# Fitting a nanobody to a response regulatory domain

How can one binder satisfy a surface that mixes acids, bases and nonpolar patches? This site, on a response regulatory domain-containing protein from Alphaproteobacteria, presents all three, along with exposed loop backbone. Covering nonpolar groups is generally favorable, but a polar group that loses its water needs a new partner.

The target sequence is: MPLRILVVEDEMTIALMIEDMLIQLGHEVVELAMRLPRAEELARQAAFDLALLDVNLDGRKSFPVADILSARGIPFVFATGYGASGLENGYSHCPVVTKPFMMEDLKTVIDSLPLPRA

The starting binder, a 124-residue nanobody, is: EVQLVESGGGLVQPGGSLRLSCAASGFTIDVEYSIGWVRRAPGKGEELVARFRFFRGTTSYADSVKGRFTISADISKNTAYLQMNSLRVEDTAVYYCARLLGFDDDDTINADYWGQGTLVTVSS

Backbone model:
Amino acid sequence: MPLRILVVEDEMTIALMIEDMLIQLGHEVVELAMRLPRAEELARQAAFDLALLDVNLDGRKSFPVADILSARGIPFVFATGYGASGLENGYSHCPVVTKPFMMEDLKTVIDSLPLPRA
Amino acid sequence: EVQLVESGGGLVQPGGSLRLSCAASGFTIDVEYSIGWVRRAPGKGEELVARFRFFRGTTSYADSVKGRFTISADISKNTAYLQMNSLRVEDTAVYYCARLLGFDDDDTINADYWGQGTLVTVSS
Repeated sequence: MPLRILVVEDEMTIALMIEDMLIQLGHEVVELAMRLPRAEELARQAAFDLALLDVNLDGRKSFPVADILSARGIPFVFATGYGASGLENGYSHCPVVTKPFMMEDLKTVIDSLPLPRA
Repeated sequence: EVQLVESGGGLVQPGGSLRLSCAASGFTIDVEYSIGWVRRAPGKGEELVARFRFFRGTTSYADSVKGRFTISADISKNTAYLQMNSLRVEDTAVYYCARLLGFDDDDTINADYWGQGTLVTVSS
């Protein structure tokens, strides 16, 4: 089932690669945020099914975005260069994909999520 | 303060053309944003007629306006546009510029900022 995905990623080349992978997996990137203020605006109010969050966003951590999404009950996946061990306490159990990742890595983590469909 | 200001509305005959402008201030139009044009006709609900997603520059249109309306933008002027060609009486409405939030479906328009609207009247 196609998902509508928010991507939070501060590097344009990586954001383009992520969108291409998600399209090939049958999904749609409905919003992109490259900076924390916009990511927080979208997390509070936007309509989407899933978020993919880079942990480091232009020198800042994206954990405030994850907090907002958790409060709304929207699933999300962290993208990190250091795997789950790079996450702060309180986030160590969140789904992750380790950068650099391939399309198969995205598919696996997305398929593992407790999504609202059926 | 985020503001969207529409202009370019007016009275036009069927088959005519108008170009609407949406000047943005309080934020810079860039790849993080999507701008849409929403219209409200008397006695009808709101319709998202056009969407421009600045990431990759993709556009989408309501079936009612496909082939006749074109959304575009000039990032250097922080302005979005709606070119309306082959206008019909049923296009008569107040047209609003909106900064969109996430995906929209036909029943719900998600936006955080709206303009005041500009009236388009298509009549003989």

All structures and binding effects here are computed from modelled interfaces, not measured. Numbering runs sequentially along each chain, without an antibody scheme. Each round makes one or two substitutions in the incumbent, the best binder so far, and is judged against it.

## Round 1: E32→D

Target binding is examined for E32→D in CDR1, and the predicted result is a large loss. The glutamate lies against target A33, M34 and R38, hydrogen-bonds to the backbone of M34 and R35, and forms a salt bridge with R35. With aspartate, no reliable binding geometry emerges. The charge is unchanged, so the shorter reach may be responsible.

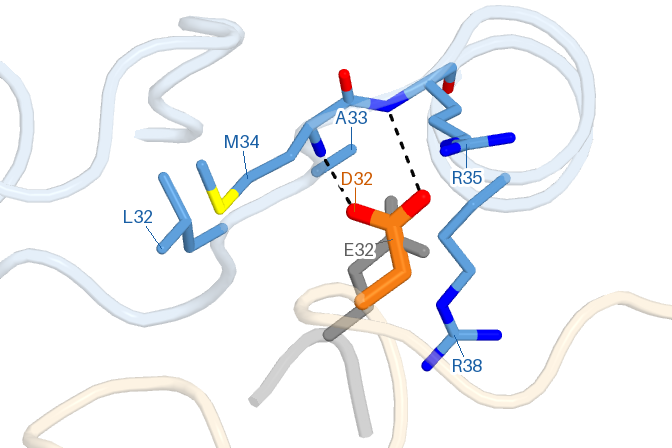
Binder E32→D near target A33, M34, R35 and R38, with the old side chain gray, the new one orange and target residues blue. In every panel, a dashed line is a polar contact in that particular model; the discussion ignores those that don't recur across predictions.

## Round 2: E32→Y

Adding E32→Y to the binder should make binding much weaker. Tyrosine replaces the carboxylate that engages target M34 and R35 with a bulky neutral ring, and the complex cannot be modelled with confidence. Together with the aspartate result, this suggests that both length and charge matter.

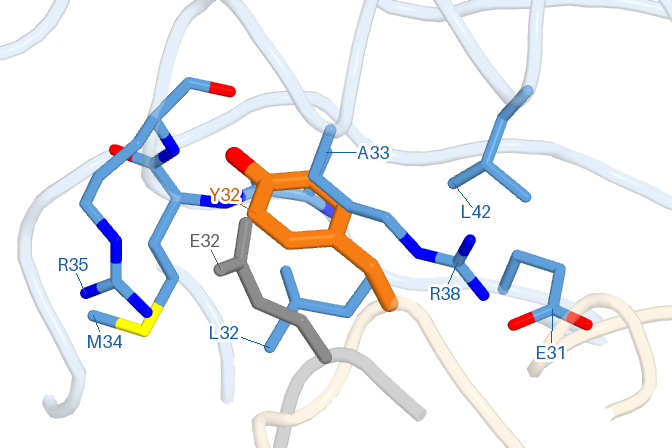
Binder E32→Y, laid onto the earlier design's pose, near target A33, M34, R35 and R38.

## Round 3: V31→L

The model says V31→L in CDR1 greatly weakens the interface. Valine rests against target M12, whereas the leucine variant has no dependable placement. Both residues are nonpolar, so shape may matter, though the contacts do not explain so large a loss. The starting design remains the incumbent.

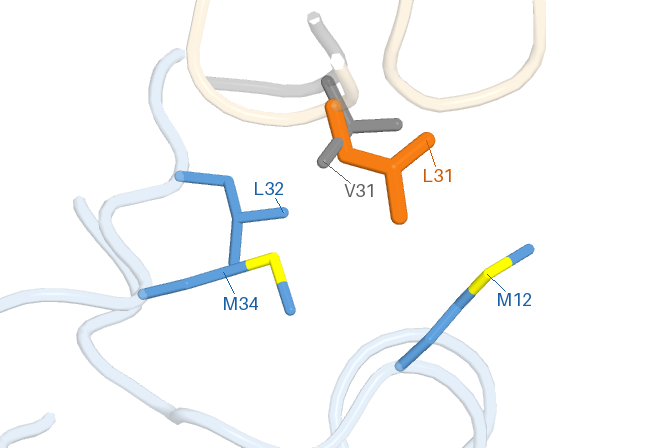
Binder V31→L near target M12, L32 and M34.

## Round 4: D107→F

For the binder in complex with the target, D107→F in CDR3 is predicted to enhance affinity. Neither residue touches the target consistently. Elsewhere, binder S34 gains a hydrogen bond and binder R53 a salt bridge, both to target E31, while binder F103 pairs its backbone with that of target V30. The benefit may be indirect, through a change in loop conformation. This variant becomes the incumbent.

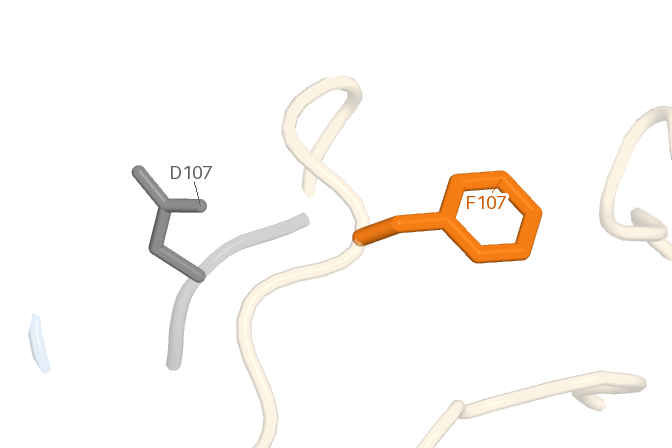
Binder D107→F, with the old binder laid onto the new pose and no target residue near enough to draw.

## Round 5: G102→Y and D105→R

The predicted binding verdict for G102→Y with D105→R in CDR3: worsened. Glycine only grazes target V30 and E31, while tyrosine lies against V30 and A47. Arginine turns a like-charge encounter with target E28 into a salt bridge. These attractive-looking contacts do not explain the loss, and neither substitution can be blamed alone. Both are dropped.

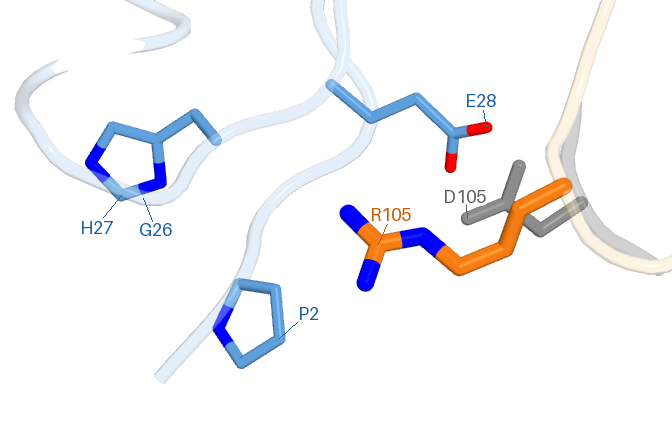
Binder D105→R near target P2, G26, H27 and E28.

## Round 6: S34→R

When binding is examined for S34→R in CDR1, the computed result falls far below the incumbent. Serine hydrogen-bonds to target E31. Arginine could in principle pair with that acid, yet the variant yields no trustworthy complex. There may be too little room for so long a side chain.

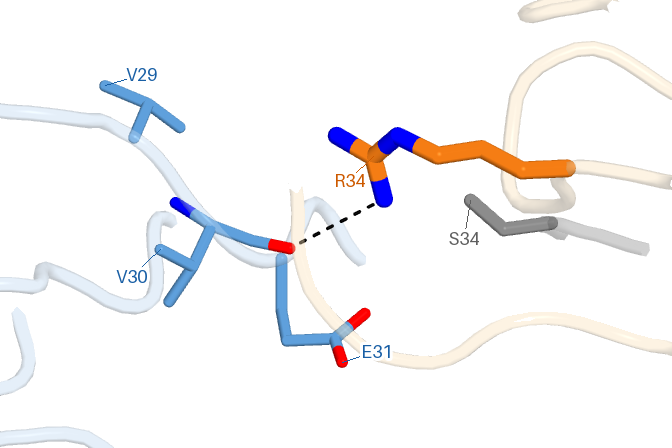
Binder S34→R near target V29, V30 and E31.

## Round 7: L101→F

Adding L101→F to CDR3 is expected to make binding weaker. Leucine sits against target L42, Q45 and A46, and phenylalanine loses the A46 contact. Binder G102 and F103 gain contacts, but binder S34 and R53 lose their bonds to target E31, and binder L100 its bond to target R38. The ring seems to fit only by shifting its surroundings.

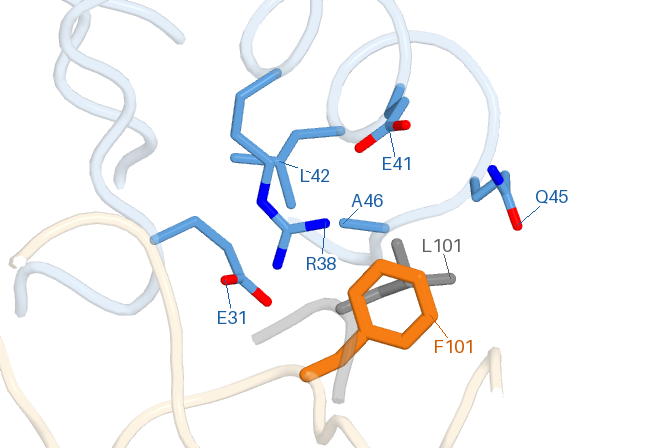
Binder L101→F near target E31, R38, L42, Q45 and A46.

## Round 8: D105→S

The model says D105→S strengthens the interface. Aspartate holds a negative charge beside target E28. Serine keeps the hydrogen bond from the binder backbone to E28 and adds one from its hydroxyl. Replacing repulsion with a hydrogen bond plausibly explains the gain, and S105 joins F107 in the incumbent.

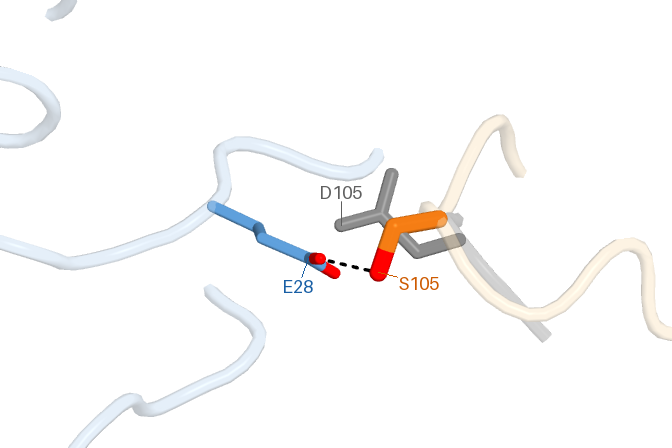
Binder D105→S beside target E28.

## Round 9: S34→R and L101→V

In the modelled complex, S34→R with L101→V is a strongly affinity-reducing change. The incumbent's serine bonds to target E31 and its leucine meets target L42, Q45 and A46, but the variant cannot be placed reliably. Because S34→R is very costly alone, this round says little about valine.

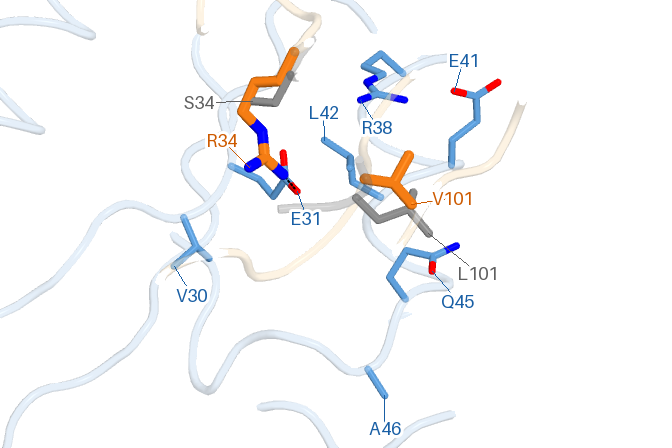
Binder S34→R and L101→V near target E31, L42, Q45 and A46.

## Round 10: V31→F

The computed binding verdict for V31→F: worsened. Phenylalanine touches target M12 just as valine does, so the larger ring brings no new partner. The loss is milder than with the smaller leucine, which argues against a simple size limit.

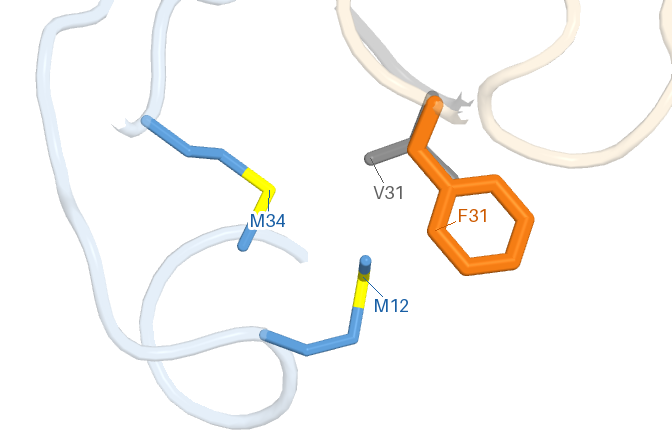
Binder V31→F near target M12 and M34.

## Round 11: L101→H

Examining target binding for L101→H gives a large predicted loss relative to the incumbent. Leucine fits against target L42, Q45 and A46, while histidine leaves the binding geometry uncertain. A flat, polar ring is probably a poor substitute for a branched hydrocarbon on this patch.

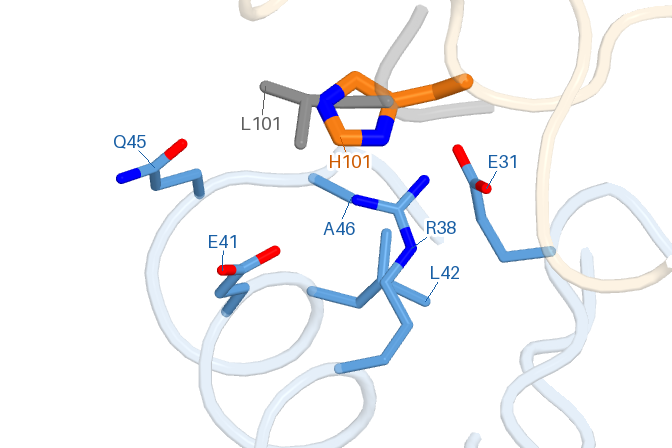
Binder L101→H near target E41, L42, Q45 and A46.

## Round 12: L101→S

Putting L101→S into the binder should make binding far weaker. No convincing complex emerges, and serine offers little to replace leucine's contact with target L42, Q45 and A46. Both polar replacements cost more than phenylalanine does, suggesting that nonpolar character matters most and shape refines the fit.

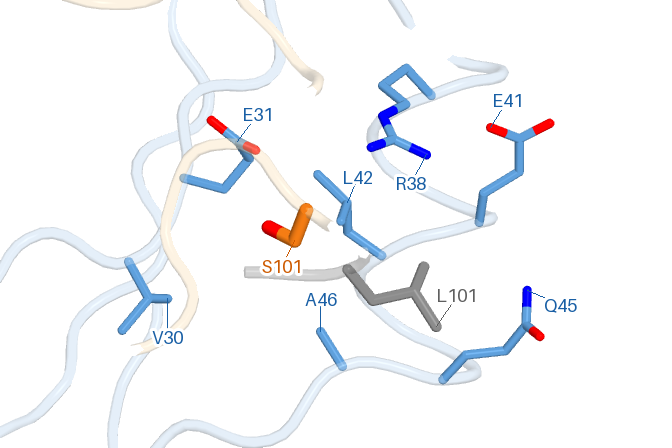
Binder L101→S, laid onto the earlier design's pose, near target L42, Q45 and A46.

## Round 13: V31→Y

According to the model, V31→Y weakens the interface. Tyrosine preserves the contact with target M12, as phenylalanine does, so no lost partner at this position accounts for the result. Valine outranks all three replacements, perhaps because its compact, beta-branched shape suits the loop.

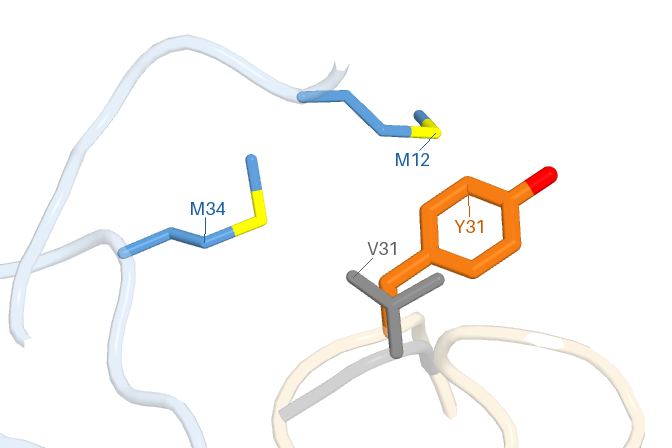
Binder V31→Y near target M12 and M34.

## Round 14: F103→M

For the bound nanobody, F103→M in CDR3 is predicted to reduce affinity sharply. Phenylalanine's backbone hydrogen-bonds to that of target V30, whereas methionine only brushes E28 and V30. Binder R53, R56 and G102 gain contacts, but binder S34 loses its bond to target E31. The ring may help hold the loop where its backbone can pair.

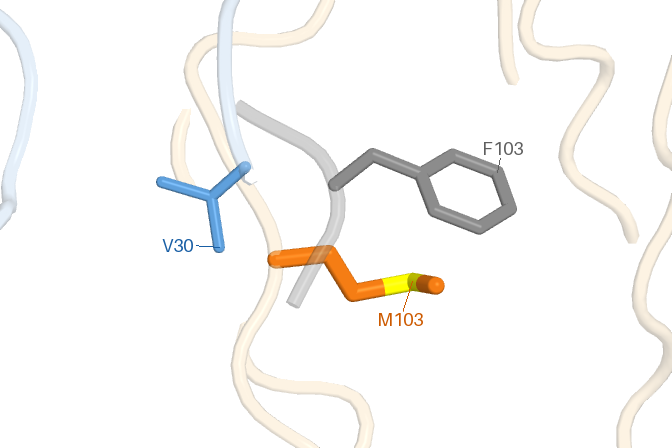
Binder F103→M beside target V30.

## Round 15: F52→I and S105→K

The predicted binding verdict for F52→I in CDR2 with S105→K in CDR3: improved. Binder position 52 has no persistent target contact before or after. Lysine keeps the backbone hydrogen bond to target E28 and trades serine's hydroxyl bond for packing, while binder R56 loses its salt bridge to target E19.

A positive charge near E28 may help, although no salt bridge appears there and the two substitutions cannot be credited separately. Both enter the incumbent.

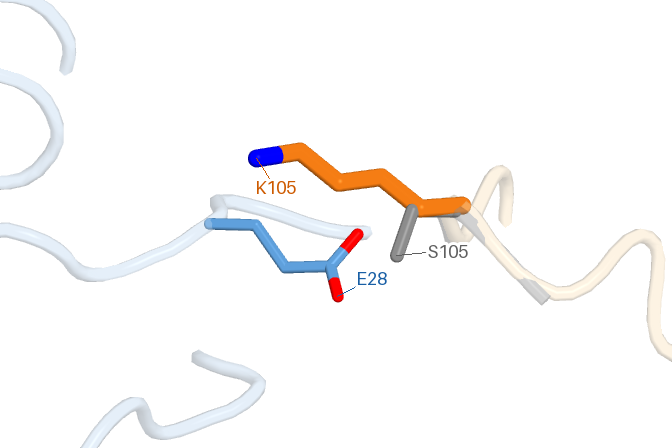
Binder S105→K beside target E28.

## Round 16: R53→N and F103→Y

Binding is examined for R53→N in CDR2 with F103→Y in CDR3, and the prediction is a large loss. The incumbent's arginine bridges target E19 and E31, and its phenylalanine pairs with target V30 through the backbone. The variant has no credible bound arrangement. Short, neutral asparagine cannot form those salt bridges, but tyrosine's hydroxyl may also contribute.

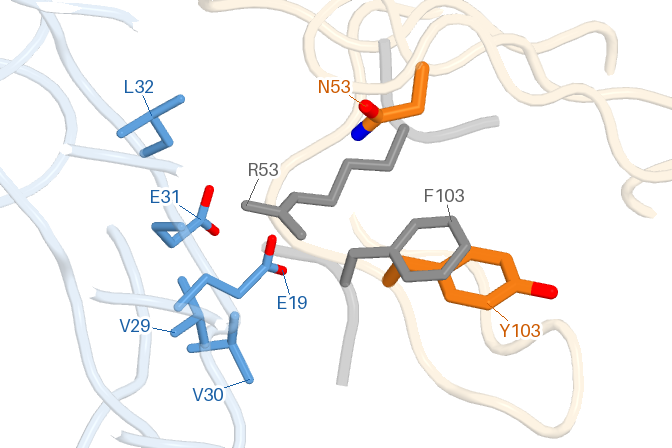
Binder R53→N and F103→Y near target E19, V29, V30 and E31.

## Round 17: Y33→E

Adding Y33→E to CDR1 is expected to make binding much weaker. Tyrosine lies against target R38, and glutamate forms a salt bridge with it instead. Binder R56 also regains its bridge to target E19. Those pairings may fail to repay the lost aromatic packing and the cost of stripping water from a carboxylate.

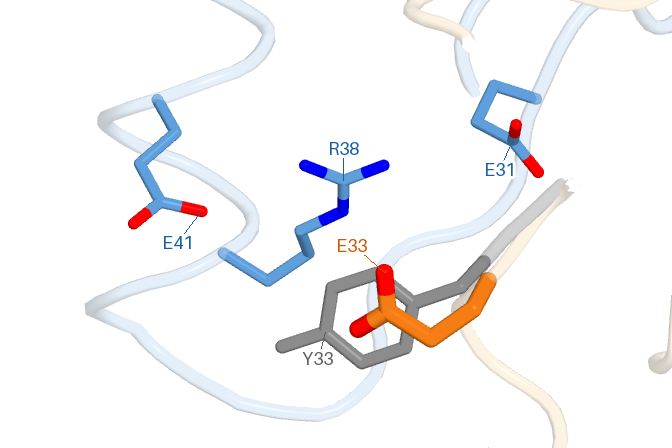
Binder Y33→E near target E31, R38 and E41.

## Round 18: L100→Q

The model says L100→Q in CDR3 severely weakens the interface. Leucine hydrogen-bonds to target R38 through its backbone, which glutamine could also do, yet the variant's placement is unresolved. The contacts do not explain this, though the nonpolar side chain may support the loop from within. Leucine stays.

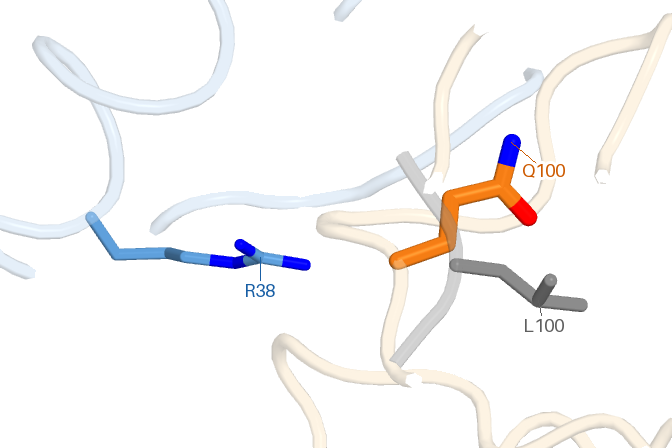
Binder L100→Q, laid onto the earlier design's pose, beside target R38.

## What this target wants from a binder

The best design overall is the incumbent from round 15. It carries F52→I, D105→K and D107→F relative to the start and is predicted to bind far better, with a confidently modelled interface.

Its sequence is: EVQLVESGGGLVQPGGSLRLSCAASGFTIDVEYSIGWVRRAPGKGEELVARIRFFRGTTSYADSVKGRFTISADISKNTAYLQMNSLRVEDTAVYYCARLLGFDKDFTINADYWGQGTLVTVSS

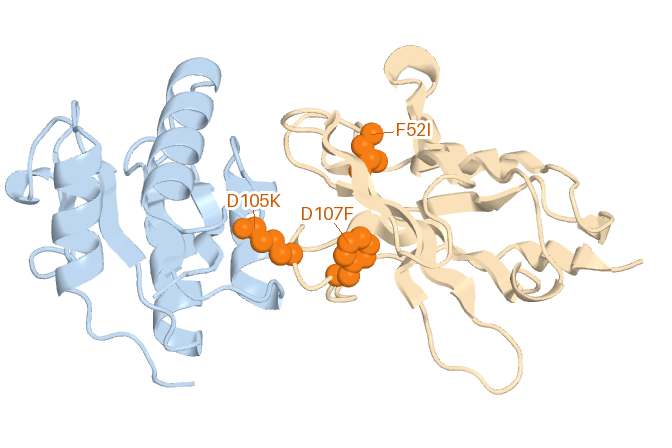
The whole final complex, with the target pale blue, the binder pale orange and the side chains that differ from the start as orange spheres.

In CDR1, the predictions favor compact V31 against target M12 and M34, E32 reaching the backbone of target M34 and R35, aromatic Y33 against target R38, and small, polar S34 bonding to target E31.

In CDR2, binder R53 pairs with target E19 and E31, binder F55 covers the patch around target A15 and L16, and binder R56 pairs with target D20. These roles rest on modelled contacts, since none of the three is varied alone.

In CDR3, the predictions favor leucine at 100 and 101, phenylalanine at 103, and serine or lysine over aspartate at 105, beside target E28. They also prefer phenylalanine to aspartate at 107, even without a steady target contact.

They argue against shortening binder E32, enlarging V31, placing arginine at 34, or making L100 or L101 polar. Nor does a new salt bridge ensure a predicted gain: on this surface, the favored designs match charge while preserving close packing and backbone hydrogen bonds.